# Substitutions in a nanobody against a Desulfovibrio ArsR family transcriptional regulator

Target sequence: MSFQTVLAEDRRLCILRLLSGSPGREANHYVLKTALQSLGHAVSHDVVKGDLAWLDAQGLVATSDKSDVTVATLRAYGQDVADGVASVPGVKRPMPGE

Starting nanobody, numbered sequentially rather than by an antibody scheme: QVQLVESGGGLVQAGGSLRLSCAASGFDFISQLIRWYRQAPGKEREWVAAIYLASGRTYYADSVKGRFTISRDNAKNTVYLQMNSLKPEDTAVYYCNVRLKLAWYIWRSYWGQGTQVTVSA

The predicted pose of the binder on its target:
């Protein structure tokens, strides 16, 4: 597994957990980018939007695009993955206690 | 203060049963996901089962499906793990766990001290 793959899998778990902790279990990609920087993931807006599209394709989030803004809402399956009670290839499995 | 206290561990023969309890206090019990983990000597701690306390929805690791049942008694703030058809490889210290939100992207995990389960051949 490449270092870039490890980073992407960790970033996707962070996104699910950020959404889990957000009001309404949703956030736009600008808010997510800012929060991700605080968690050690300094990535472009396009990377964040790419992750959201990927997570949507897996059934973990729902996305809505209006103009240049992507809003993501956490689905029930995404909550299960964020909590470590389900797993999806491409999302980091939480360590015990994470 | 948050407390999780496991009990019910012991020595049992293969094929036997045990019921573990996790008594919880110091947090909003009903709104949580409570997890059981186990750790065998020389191995990493592994997830076993989980229950969402409000809905009662349950999840199990593949290694224990059909043999273990997680349940709750919300009036007693207690979660149970019924372990049937026990095997020597189930031998471990069993821990209950809750992960509480402190702020938007800050969570803290809380563990009990664990209860030893030993399954003899």

All structures and changes in binding described here were computed, not measured.

## R35I/Y52F/R57P

The predicted interface of R35I/Y52F/R57P was far worse than that of the baseline (the best design so far, here the starting nanobody). Binder R35 had hydrogen-bonded to the backbone of target D83, Y52 to target D80 and D83, and R57 had formed a salt bridge with D80. The mutant could not be placed reliably, plausibly because all three polar groups facing this acidic patch were gone.

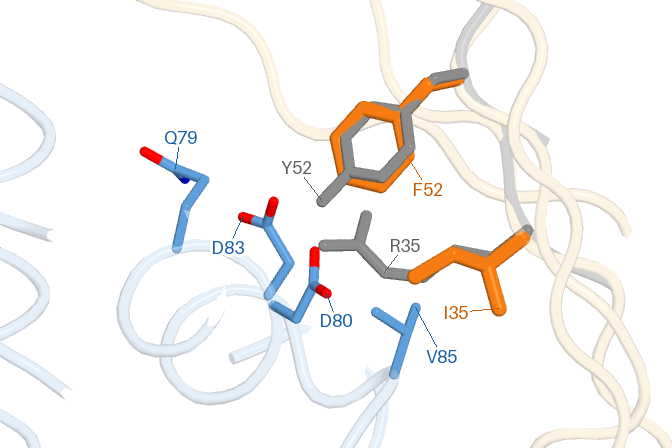
Y52F and R35I, overlaid on the baseline pose near target D80 and D83, with old side chains in gray, new ones in orange and target residues in blue. Here and below, any dashes link polar atoms that lie close in one sampled model; the discussion ignores those that don't recur across predictions.

## Y52R/W107F/S109N

The Y52R/W107F/S109N mutant was predicted to bind better and became the baseline. In CDR2, R52 replaced the tyrosine's hydrogen bonds with salt bridges to target D80 and D83. In CDR3, F107 rested against target G21, which the tryptophan had only grazed, and N109 kept the hydrogen bond to the target G97 backbone. Charge pairing was a likely benefit, although the substitutions were not separated.

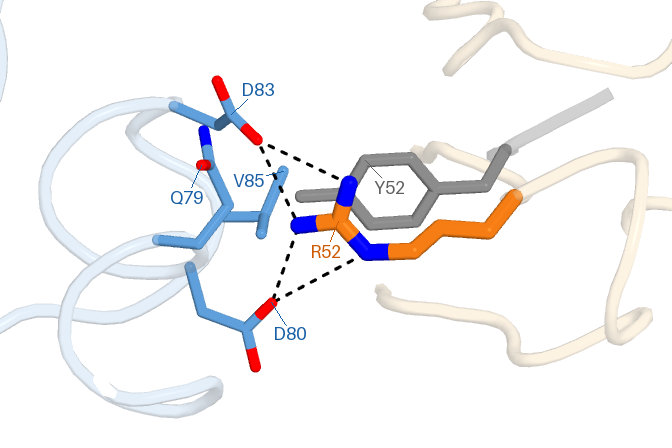
Y52R beside target Q79, D80, D83 and V85.

## L33I

Introduced into CDR1, L33I lowered the predicted affinity and was discarded. Both isomers lay against target D83, and binder W104 even gained contacts with target L18 and G21, so the contacts did not explain the decline.

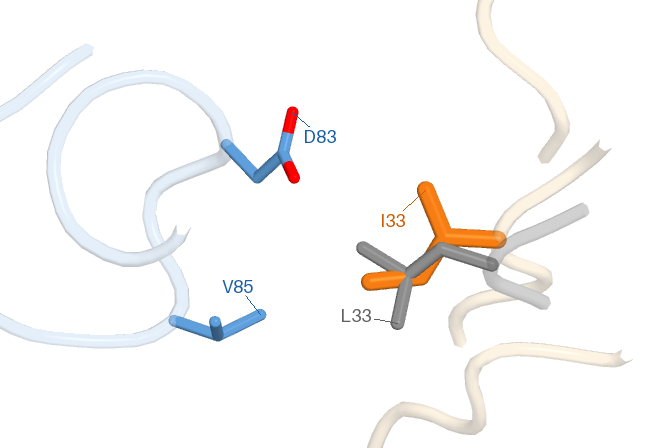
L33I beside target D83 and V85.

## R52Y/Y59L/W104V

The modelled interface of R52Y/Y59L/W104V was worse than that of the baseline, which was retained. Binder position 52 returned from salt bridges to hydrogen bonds with target D80 and D83. L59 still packed against target D80 and V85 but lacked the hydroxyl that had bonded to D80, while V104 gave up the tryptophan's contacts with target S22 and P23. Poorer pairing with the aspartates may have contributed.

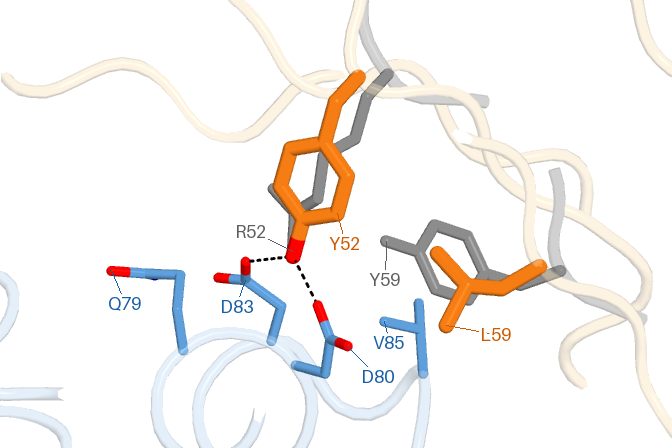
R52Y and Y59L near target D80, D83 and V85.

## N109S

The N109S reversion was predicted to bind better and was carried forward. Serine, like asparagine, touched target G97 and hydrogen-bonded to its backbone. The difference lay nearby: binder R35 exchanged a salt bridge with target D83 for hydrogen bonds to the backbone of target G97 and E98, and binder Y37 also bonded to G97. The smaller side chain may have let the target's C-terminal tail settle against them.

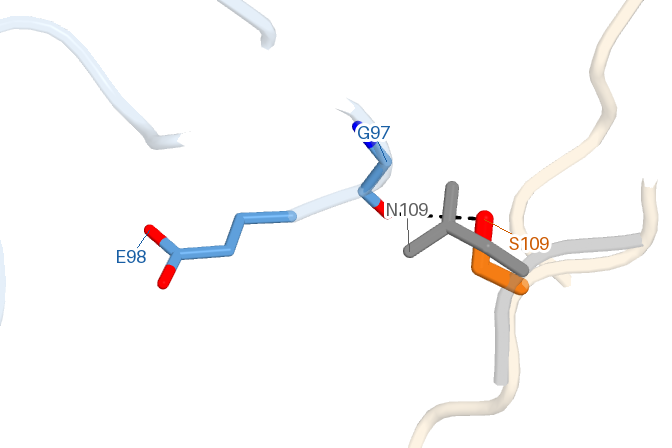
N109S beside target G97 and E98.

## A50L/N97K/R99M

Together, A50L/N97K/R99M sharply reduced the predicted affinity, left no dependable pose and were rejected. Binder A50 and N97 had lightly brushed target V85 and G97, respectively, while binder R99 had lain against target E98, near the like-charged target R17. Larger side chains at 50 and 97 may have crowded the interface, outweighing any relief of repulsion.

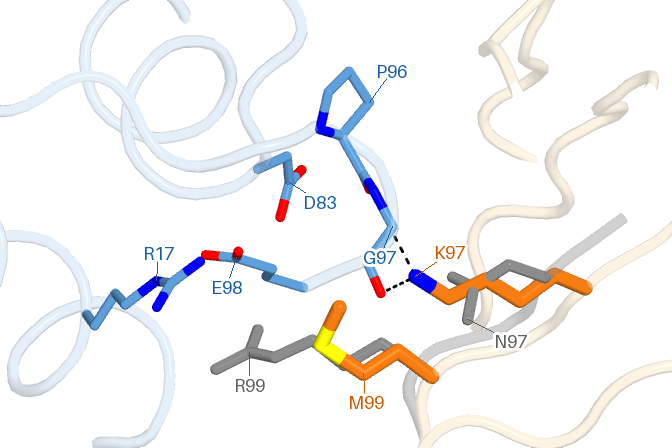
R99M and N97K near target R17, G97 and E98.

## S31G

The predicted interface of S31G was about as good as that of the baseline, which stayed in place. Neither residue at this CDR1 position contacted the target consistently. Elsewhere, binder Y105 took over the contacts with target S22 from W104, with no evident net effect.

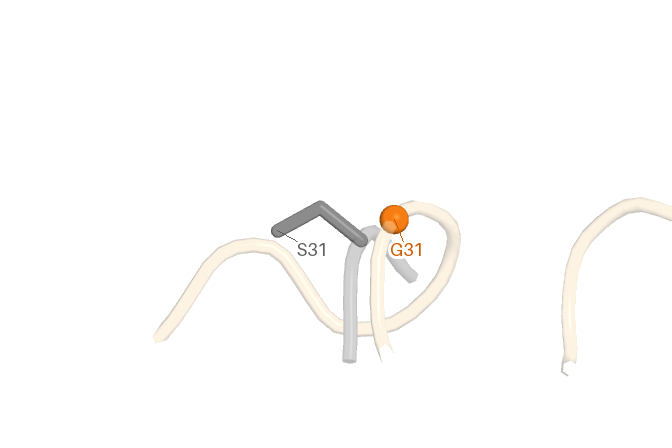
S31G, with no target residue close enough to draw.

## R108E

The R108E mutant was expected to bind about equally well and was not adopted. Neither side chain at this CDR3 position had a lasting target contact, which probably explained why even charge reversal was tolerated.

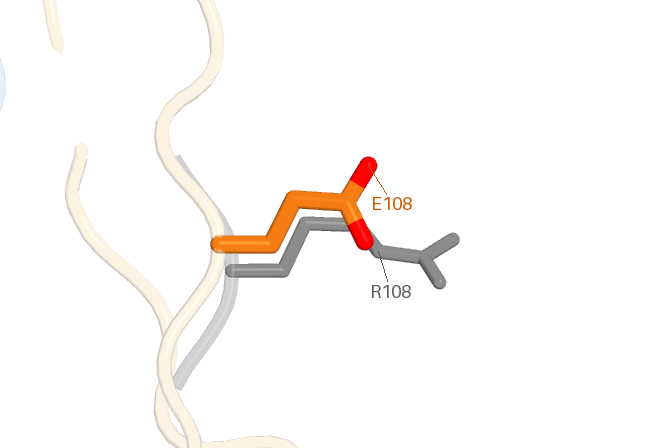
R108E, with no target residue within drawing range.

## N97D

Introducing N97D weakened predicted binding, so the asparagine was kept. Both binder residues only skimmed target G97, but binder R35 lost its hydrogen bonds to the backbone of target G97 and E98. A new carboxylate may have been unwelcome near the acidic end of the target's tail, or may have diverted R35.

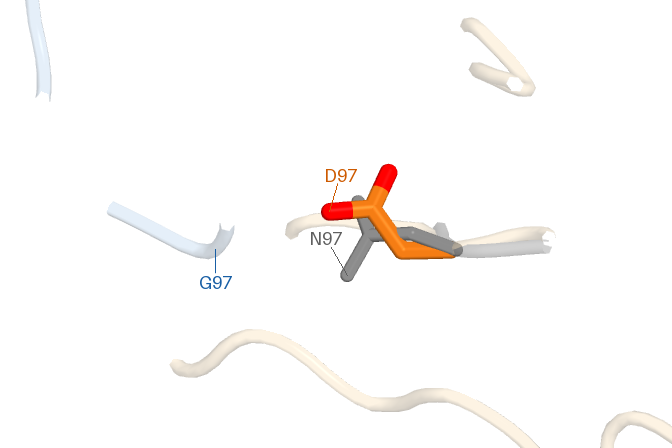
N97D beside target G97.

## R99T/K101G/F107Y

The computed interface of R99T/K101G/F107Y was worse, and the baseline stood. T99 removed the positive charge near target R17 but scarcely reached target E98. G101 lost the lysine's packing and backbone hydrogen bond at target G21, and Y107 traded packing on G21 for a bond to the R17 backbone. Binder R35 and Y37 also released the target's tail, so several losses could have contributed.

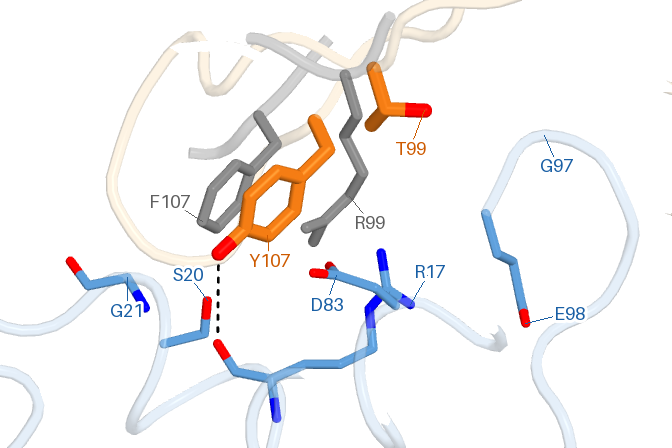
R99T and F107Y near target R17, G21 and E98.

## Y59W/W104Y/F107S

The Y59W/W104Y/F107S mutant was predicted to bind less well and was set aside. W59 preserved packing against target D80 and V85 but not the hydrogen bond to D80, and S107 no longer reached target G21. Y104 kept the tryptophan's contacts and added target L18, apparently too little to compensate. The bonds from binder R35 and Y37 to the target's tail again disappeared.

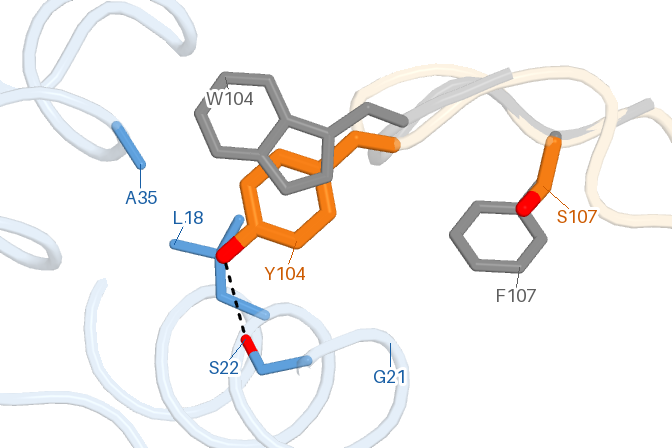
W104Y and F107S near target L18, G21 and S22, with the baseline binder overlaid on the mutant's pose.

## A50D

On its own, A50D severely compromised the predicted affinity and was dropped. The CDR2 alanine had just reached target V85, whereas the mutant had no credible pose. Aspartate probably placed a larger, charged group against a hydrophobic side chain, close to an already acidic surface.

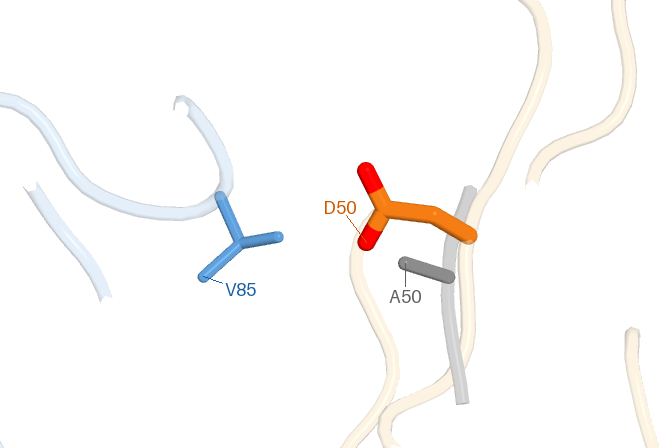
A50D beside target V85.

## R52V

The predicted interface of R52V was far worse than that of the baseline, so arginine remained. Valine could not reproduce the salt bridges with target D80 and D83, and no reliable pose emerged. Since tyrosine had supported a pose here, the aspartates seemed to require at least a long hydrogen-bond donor.

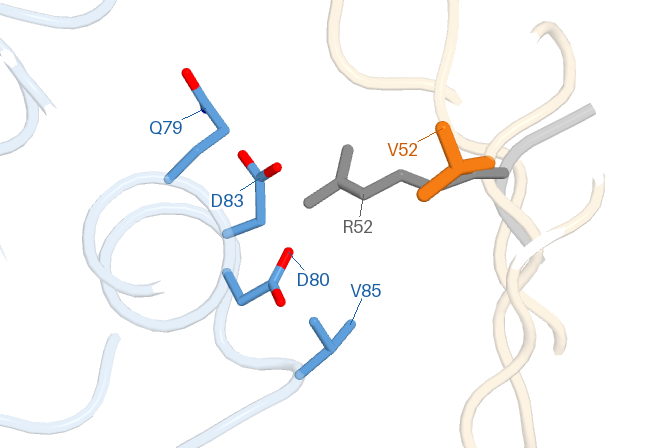
R52V beside target Q79, D80, D83 and V85.

## W104T

The W104T mutant was predicted to bind better and became the baseline. The tryptophan had packed against target G21 and S22 and hydrogen-bonded to S22, whereas threonine only brushed target G21 and P23. Binder Y105 instead packed against and bonded to S22. The smaller residue may have helped CDR3 settle, but the same handover in S31G had brought no gain, so it was at most a partial explanation.

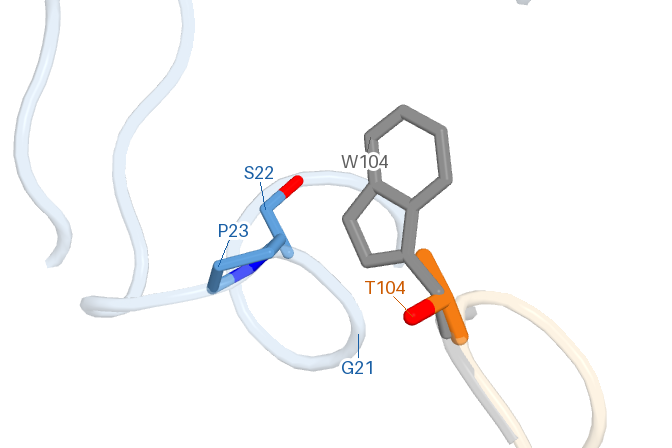
W104T beside target G21, S22 and P23.

## L33F/R35Y/R99T

In combination, L33F/R35Y/R99T greatly lowered the predicted affinity and were not kept. Binder L33 had rested on target D83, R35 had bonded to the backbone of target D83, G97 and E98, and R99 had lain against E98. The mutant could not be positioned with confidence. Losing the bridging arginine at 35 was a plausible cause, though crowding by F33 or the shortening at 99 could also have mattered.

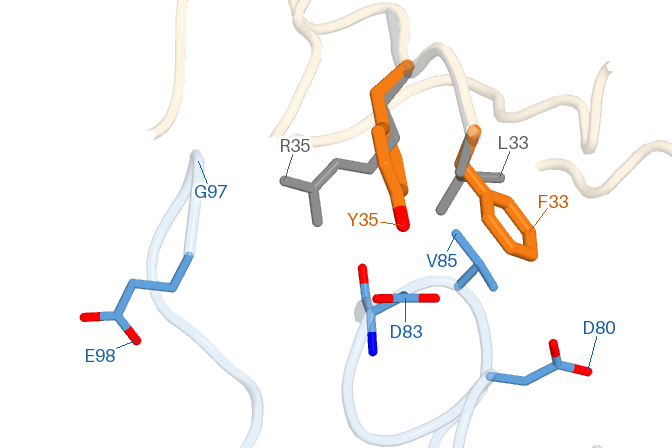
R35Y and L33F, overlaid on the baseline pose near target D83, G97 and E98.

## R52I/Y59G/Y105E

The modelled interface of R52I/Y59G/Y105E was far worse, with no trustworthy pose, and the baseline was unchanged. The CDR2 substitutions removed side chains that had engaged target D80, D83 and V85, while Y105E removed a ring that had covered target L18, G21 and S22. Given the R52V result, isoleucine alone might have accounted for the outcome.

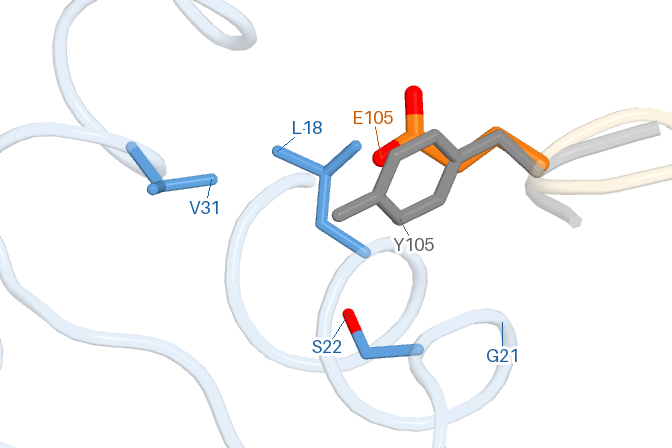
Y105E, overlaid on the baseline pose near target L18, G21, S22 and V31.

## S109F

The S109F mutant was predicted to bind far less well, and serine was retained. Phenylalanine packed against target G97 and E98 but lost the hydrogen bond to the G97 backbone. Binder R35 and Y37 lost their bonds to the tail, and R35 returned to a salt bridge with target D83. As with asparagine, a larger residue here appeared to hinder the tail's fit.

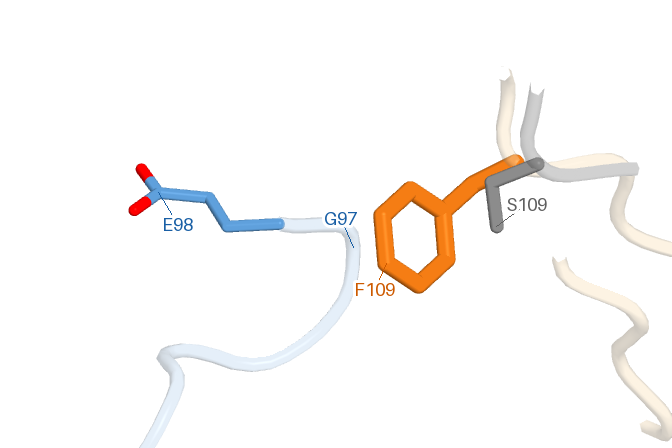
S109F beside target G97 and E98.

## The final design and the target's preferences

The best design carried Y52R, W104T and W107F, had a confidently modelled interface, and was predicted to bind far better than the starting nanobody.

Final sequence: QVQLVESGGGLVQAGGSLRLSCAASGFDFISQLIRWYRQAPGKEREWVAAIRLASGRTYYADSVKGRFTISRDNAKNTVYLQMNSLKPEDTAVYYCNVRLKLATYIFRSYWGQGTQVTVSA

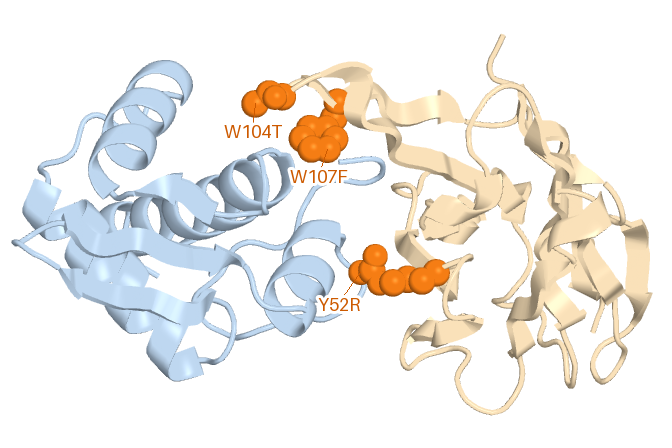
The final complex, with the target in pale blue, the binder in pale orange and side chains differing from the start as orange spheres.

At target D80 and D83, the predictions favored long, positively charged or hydrogen-bonding binder side chains: arginine at 52, accompanied by R57 and Y59. Leucine was preferred to isoleucine at binder position 33, and alanine to aspartate at 50, facing target V85.

The target's tail, P96 to E98, was held by binder R35, Y37 and S109, with R45, R99 and W111 packed alongside. The predictions favored a small hydrogen-bonding residue at 109 and neutral asparagine at 97. Around target L18, G21 and S22, they favored threonine over tryptophan at binder position 104, leaving the contacts to K101, Y105 and F107, although none of those three was varied alone.

Binder positions 31 and 108 tolerated the substitutions tried. The changes to avoid, according to the predictions, were a hydrophobic residue at 52, an acidic one at 50 or 97, bulk at 109 and, less certainly, replacement of R35.